User: The target is a DUF1822 domain-containing protein from Cyanobacteriota, possibly just one domain of it.

Target sequence: MSAVIELSQTNSAGVLAIDLIDLLRAVPEEEHKLVWAILDLEASGDISEVWEAGIVDLETQISSSPIILNWQDLVKLANLFDQVINLTLVACLNAADIPAVDFDITNSACELAFELVDSTVWRIFARREDTLDAFVKPQLQSAA

Starting design, a 63-residue minibinder: MKTKYISFKLTDKQATGKTFKKLFSKIFKLARIYAAKGYVLEVTITVKIGGVEFEFRLRVEVR

This is the structural model for those sequences.
Amino acid sequence: MSAVIELSQTNSAGVLAIDLIDLLRAVPEEEHKLVWAILDLEASGDISEVWEAGIVDLETQISSSPIILNWQDLVKLANLFDQVINLTLVACLNAADIPAVDFDITNSACELAFELVDSTVWRIFARREDTLDAFVKPQLQSAA
Amino acid sequence: MKTKYISFKLTDKQATGKTFKKLFSKIFKLARIYAAKGYVLEVTITVKIGGVEFEFRLRVEVR
């Protein structure tokens, strides 16, 4: 059974305390070998180690088509972000399963999907509901 | 109050009105986020046009 959860833990100043890297660290190891793709991105950070042309260029390329990254580069990119404002990230069995435009996390064909809206709330979809247990653990939920 | 320094580099191909509009929208979003974290934002935008490099600097304070 699939499910979607929302995570919106903030610190005392109202700033979202959960970063992309925190979520990636919770992803079960067997999911690392899926086809990971970024479908939407608005962010800051010096990402030249992963994407030499910089964040504005990466955002532009993503607006034209999804960008597929292996797990190592995805984690490295997540550590290089200063601030993520908007993000849509999916993990699919095959590249052919990567959604086209008009992605809807609640009706996803992917195994996992992550959506950050305006730096306020994470939405996490999993095709297998028990995969979401990793994201609802107390230490992740208590970040704030 | 501390200052957060960020920079953006635009290629010749990206130096369009649409790109600047999107970038300024992003900068204002970042200014609000960093102000909530206790920072004033300083942004450097570097644009390369015809081999000549232009640098724009902004200080954005949200009170």

What is the site like?

Reply: The target offers a helix with hydrophobic I55 and V56 near acidic D57 and E59, plus strands bearing E42, S44, D82, Q83 and I85. All structures and binding effects here come from computation, with nothing measured in the lab.

User: The opening round is K4R. The binder's strand residue K4 forms a salt bridge with target D82. What happens?

Reply: Predicted affinity is essentially unchanged. Arginine makes the same bridge, so either positive side chain seems to serve. The starting design remains the baseline, the best so far, on which each round builds.

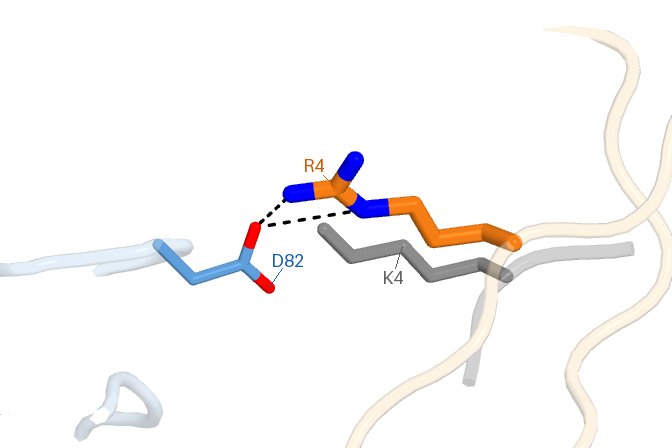
K4R beside target D82, with the old side chain gray, the new one orange and target residues blue. Each close-up shows one of several predicted models, with close polar atoms joined by dashes; the text follows the consensus of the predictions, so the two can differ.

User: And L30S? In the binder's helix, L30 rests against target S44, Q83 and I85.

Reply: It is less likely to bind, by the model, and is dropped. No reliable pose emerges. Small, polar serine probably cannot fill the space leucine occupies.

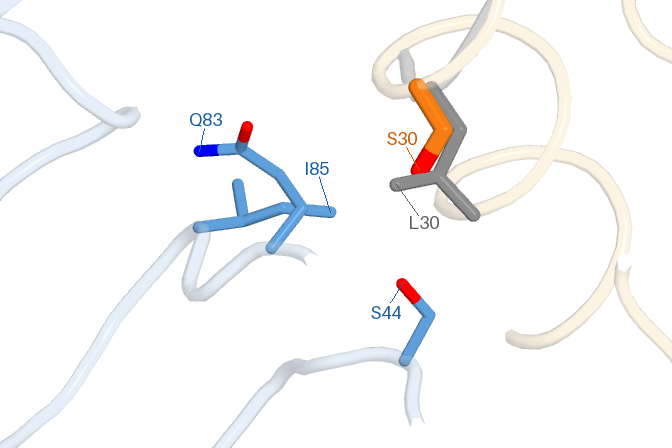
L30S overlaid on the earlier pose, with target S44, Q83 and I85.

User: What about L30V with I33N? Binder I33, a turn further along the helix, touches target Q83.

Reply: The pair is predicted to be damaging, and its placement is uncertain. Both mutations remove hydrophobic bulk, so either could be responsible. The baseline stands.

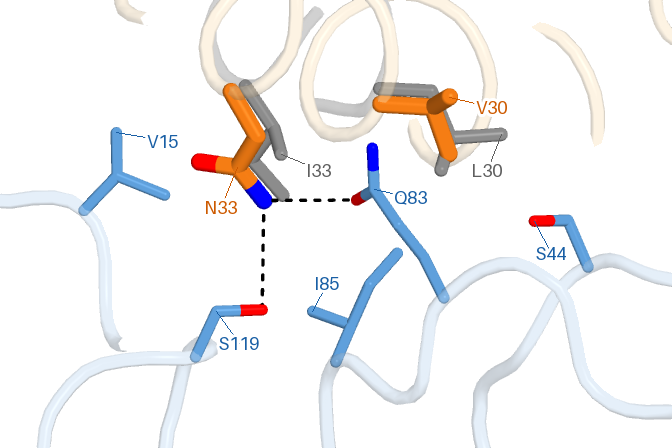
L30V and I33N near target S44, Q83 and I85.

User: K4L and I6T? Binder K4 has its bridge to target D82, which I6 only grazes.

Reply: This is expected to be a weaker binder, with no dependable pose, and is set aside. Leucine cannot pair with the acid, though threonine may also unsettle the strand.

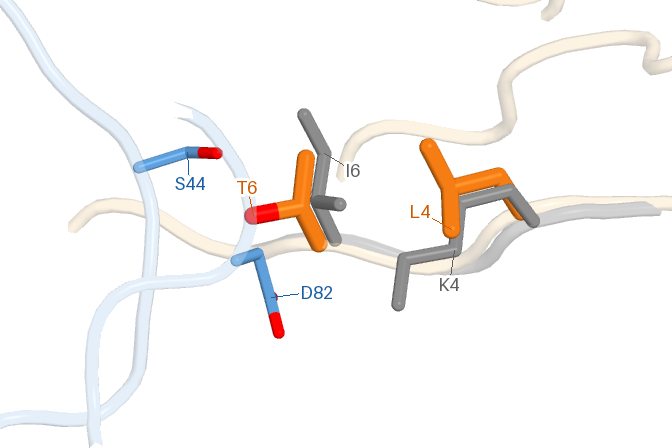
K4L and I6T overlaid on the earlier pose, with target S44 and D82.

User: V62P changes a binder loop residue with no lasting target contact. Does it matter?

Reply: Predicted affinity increases, making this the baseline. Proline also stays clear of the target, but binder R32 gains a salt bridge with target D118. Any effect is presumably indirect, perhaps through a stiffer backbone.

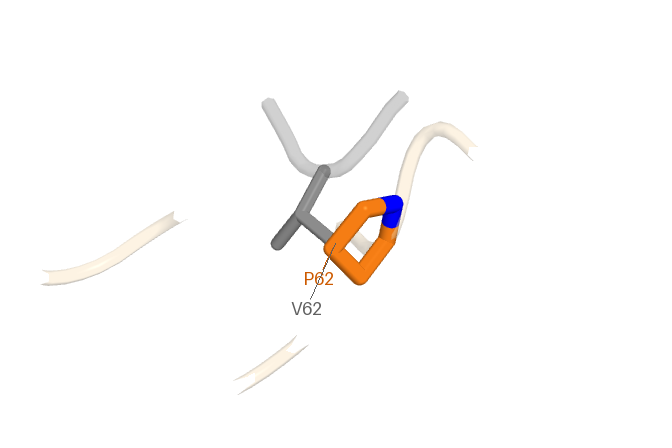
V62P, with no target residue close enough to draw.

User: Next come Q14L and Y34Q. Binder loop residue Q14 lies against target D57, while Y34 hydrogen-bonds to target D82 and touches Q83.

Reply: Together they are predicted to be advantageous, and both are kept. L14 spreads across target V56, D57 and T60, while Q34 only brushes Q83. Hydrophobic coverage of the target helix may outweigh the lost hydrogen bond, but neither mutation is tested alone.

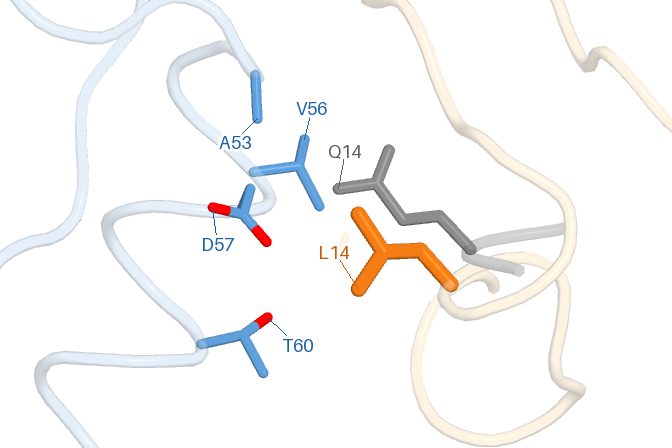
Q14L with target A53, V56, D57 and T60.

User: How do L10R and I33L fare? Binder L10 sits on target V56, and I33 now meets Q83 and S119.

Reply: Predicted affinity decreases sharply, so neither is kept. L33 retains those partners, but R10 hardly reaches V56, and binder L14 loses its hold there too. A charged side chain probably suits that hydrophobic spot poorly.

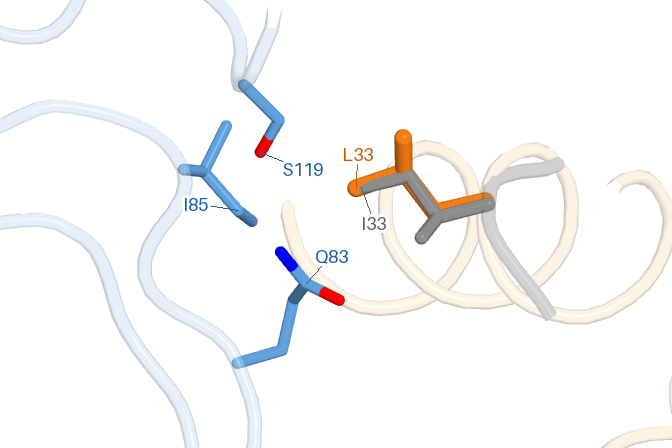
I33L with target Q83, I85 and S119.

User: And I33L alone, at that same contact with target Q83 and S119?

Reply: It is predicted to be tolerated, without a gain, so the baseline keeps isoleucine. The similarly sized leucine makes the same contacts. That points to L10R as the cause of the previous round's loss.

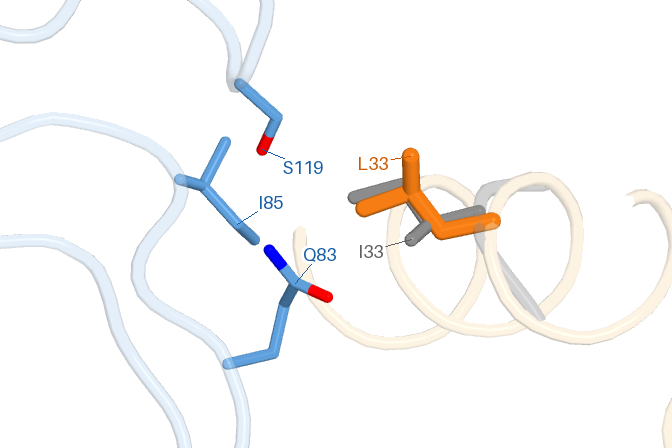
I33L alone, beside target Q83, I85 and S119.

User: Now K4R with K26H. Binder K4 bridges to target D82. Helix residue K26 lies against target E42 and I85, hydrogen-bonds to the A43 backbone and forms a salt bridge with E59.

Reply: By the model, this variant is far less likely to bind, and it is discarded. Its position on the target is unresolved. Since K4R is neutral in the starting design, suspicion falls on histidine, which is shorter than lysine and mostly uncharged.

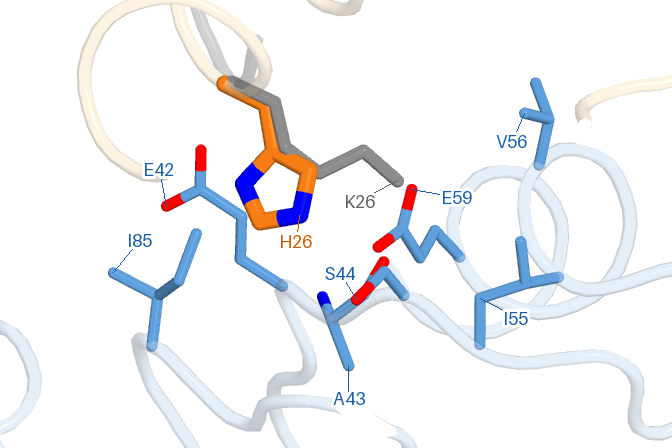
K26H overlaid on the earlier pose, with target E42, A43, E59 and I85.

User: What of L10N and K29R? Binder L10 covers target V56, and helix residue K29 leans on target E42 and I85, forming a salt bridge with E42.

Reply: A much weaker binder is expected, with no trustworthy pose, so the baseline holds. Polar asparagine may suit V56 poorly, as arginine seems to, but K29R could contribute despite keeping the charge.

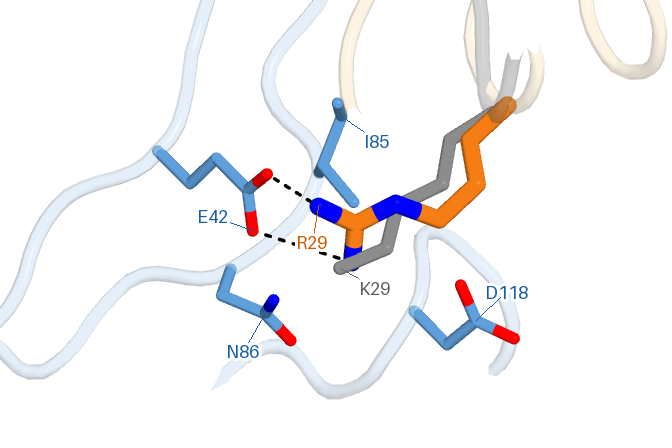
K29R with target E42, I85, N86 and D118.

User: L30N with A36V? Binder L30 contacts target S44, Q83 and I85, while A36 skims target A13 and V15.

Reply: These are predicted to be severely damaging and are dropped. The model cannot place the binder reliably. A polar residue at position 30 echoes L30S, although the bulkier valine may share the blame.

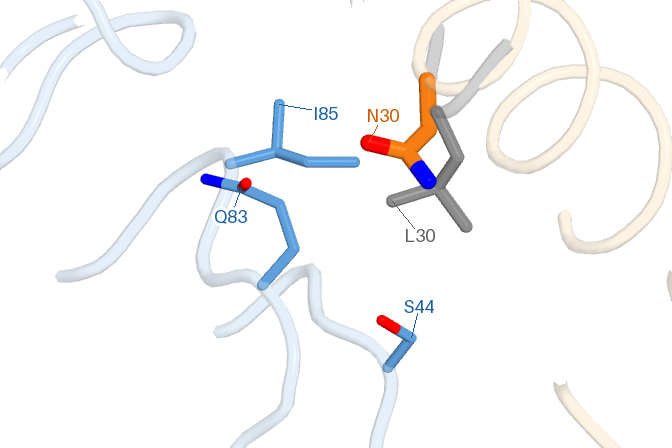
L30N overlaid on the earlier pose, with target S44, Q83 and I85.

User: And K29N with K37V? Binder K29 engages target E42 and I85. K37 rests on target V15 and hydrogen-bonds to Q83.

Reply: Predicted affinity decreases steeply, and the baseline stays. There is no firm pose to inspect. Asparagine cannot form the salt bridge, nor valine's side chain the hydrogen bond, so either loss might matter.

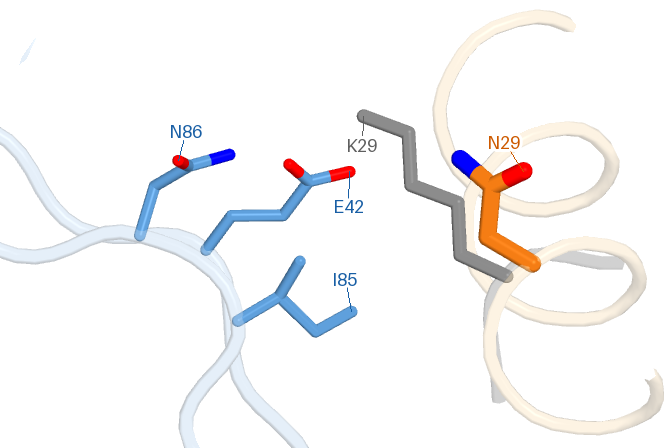
K29N overlaid on the earlier pose, with target E42, I85 and N86.

User: What does K29H do by itself, replacing the lysine at target E42 and I85?

Reply: It is much less likely to bind, by the model, and is not kept. The pose is again uncertain. This isolates position 29, where lysine's charge and slender reach probably both count.

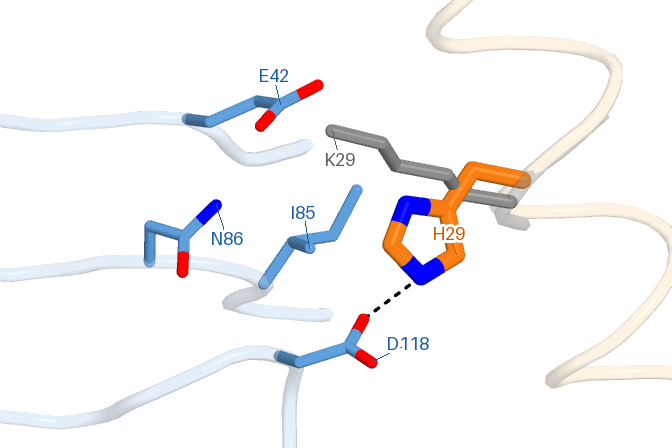
K29H with target E42, I85, N86 and D118.

User: K13R and V40K alter a binder loop and strand, where neither old residue consistently touches the target. What is the result?

Reply: This is expected to be a stronger binder and becomes the baseline. R13 forms a salt bridge with target D57, while K40 makes no persistent contact. Arginine's broad charged tip plausibly helps, though the two effects are not separated.

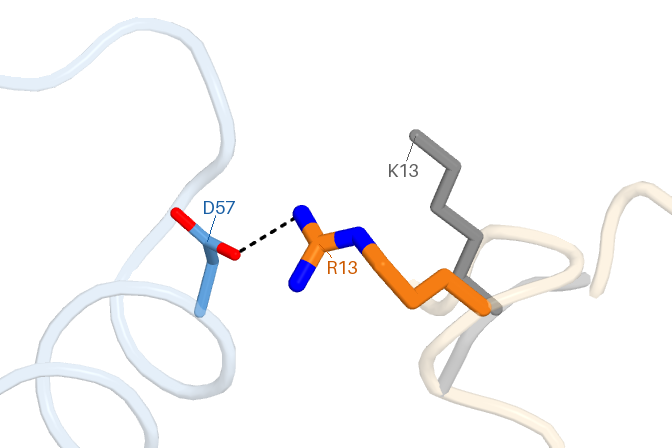
K13R with target D57.

User: How about K9L and T11P? Binder strand residue K9 hydrogen-bonds to the backbone of target E52, and loop residue T11 has no stable partner.

Reply: Predicted affinity increases, and both carry forward. The hydrogen bond disappears. L9 lightly touches target E52, A53 and V56, and P11 grazes A53. Such faint contacts explain little, though proline might steady the loop.

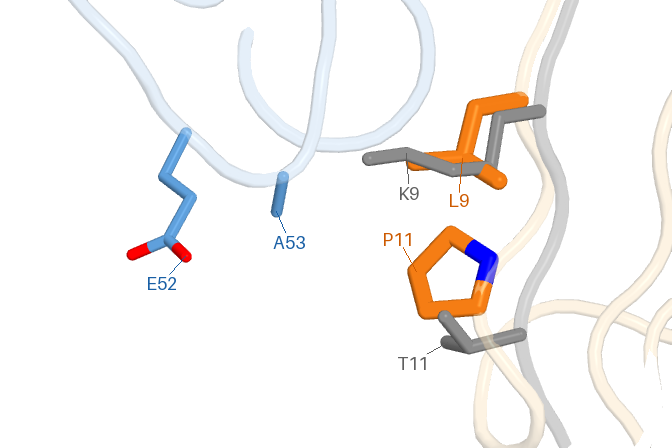
K9L and T11P with target E52 and A53.

User: And A15L with L58F? These binder residues, in a loop and a strand, make no regular target contact.

Reply: The combination is predicted to be advantageous and joins the baseline. Neither new side chain engages the target, so contacts do not explain the gain. Improved packing within the binder is one possibility.

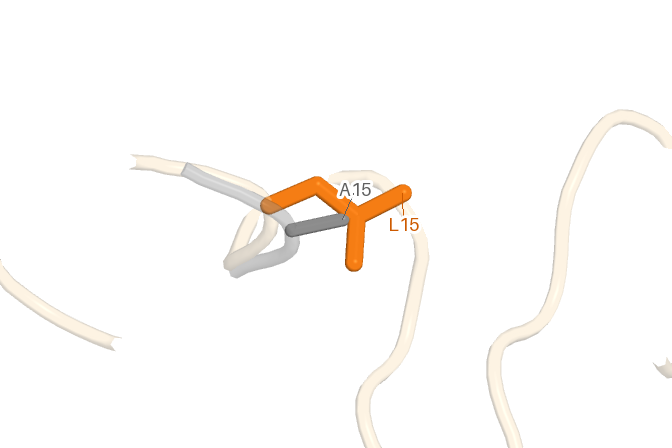
A15L, with no target residue near enough to show.

User: Which design is best overall?

Reply: The one carrying V62P, Q14L, Y34Q, K13R, V40K, K9L, T11P, A15L and L58F. It is expected to be a far stronger binder than the start, and its interface is modelled with confidence.

Final design: MKTKYISFLLPDRLLTGKTFKKLFSKIFKLARIQAAKGYKLEVTITVKIGGVEFEFRFRVEPR

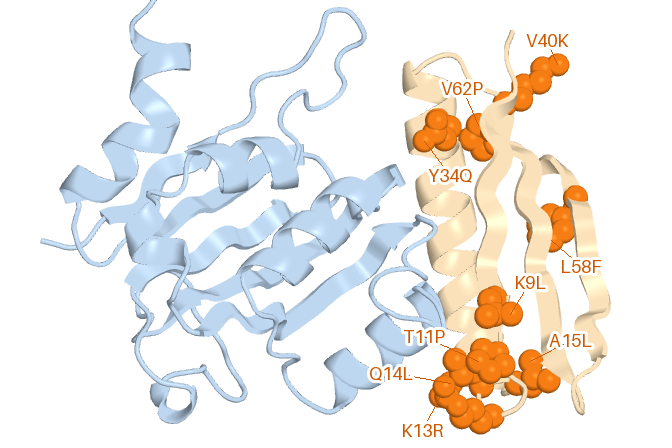
The final complex, with the target pale blue, the binder pale orange and side chains that differ from the start as orange spheres.

User: What does this target want from a binder?

Reply: The predictions favor hydrophobic packing flanked by positive charges. Binder F8, L10 and L14 cover the target helix around V56, while L30 sits over target S44, Q83 and I85. Binder position 33 accepts isoleucine or leucine against Q83.

For the target's acids, they favor binder K26 at E59, K29 at E42, R13 at D57, and lysine or arginine at position 4 for D82. Binder K37 adds a hydrogen bond to target Q83.

They disfavor polar or charged replacements for binder L10, smaller or polar ones for L30, and histidine in place of K26 or K29. The clearest evidence is for L30 and K29, each mutated alone, while most other preferences are inferred from paired mutations or modelled contacts.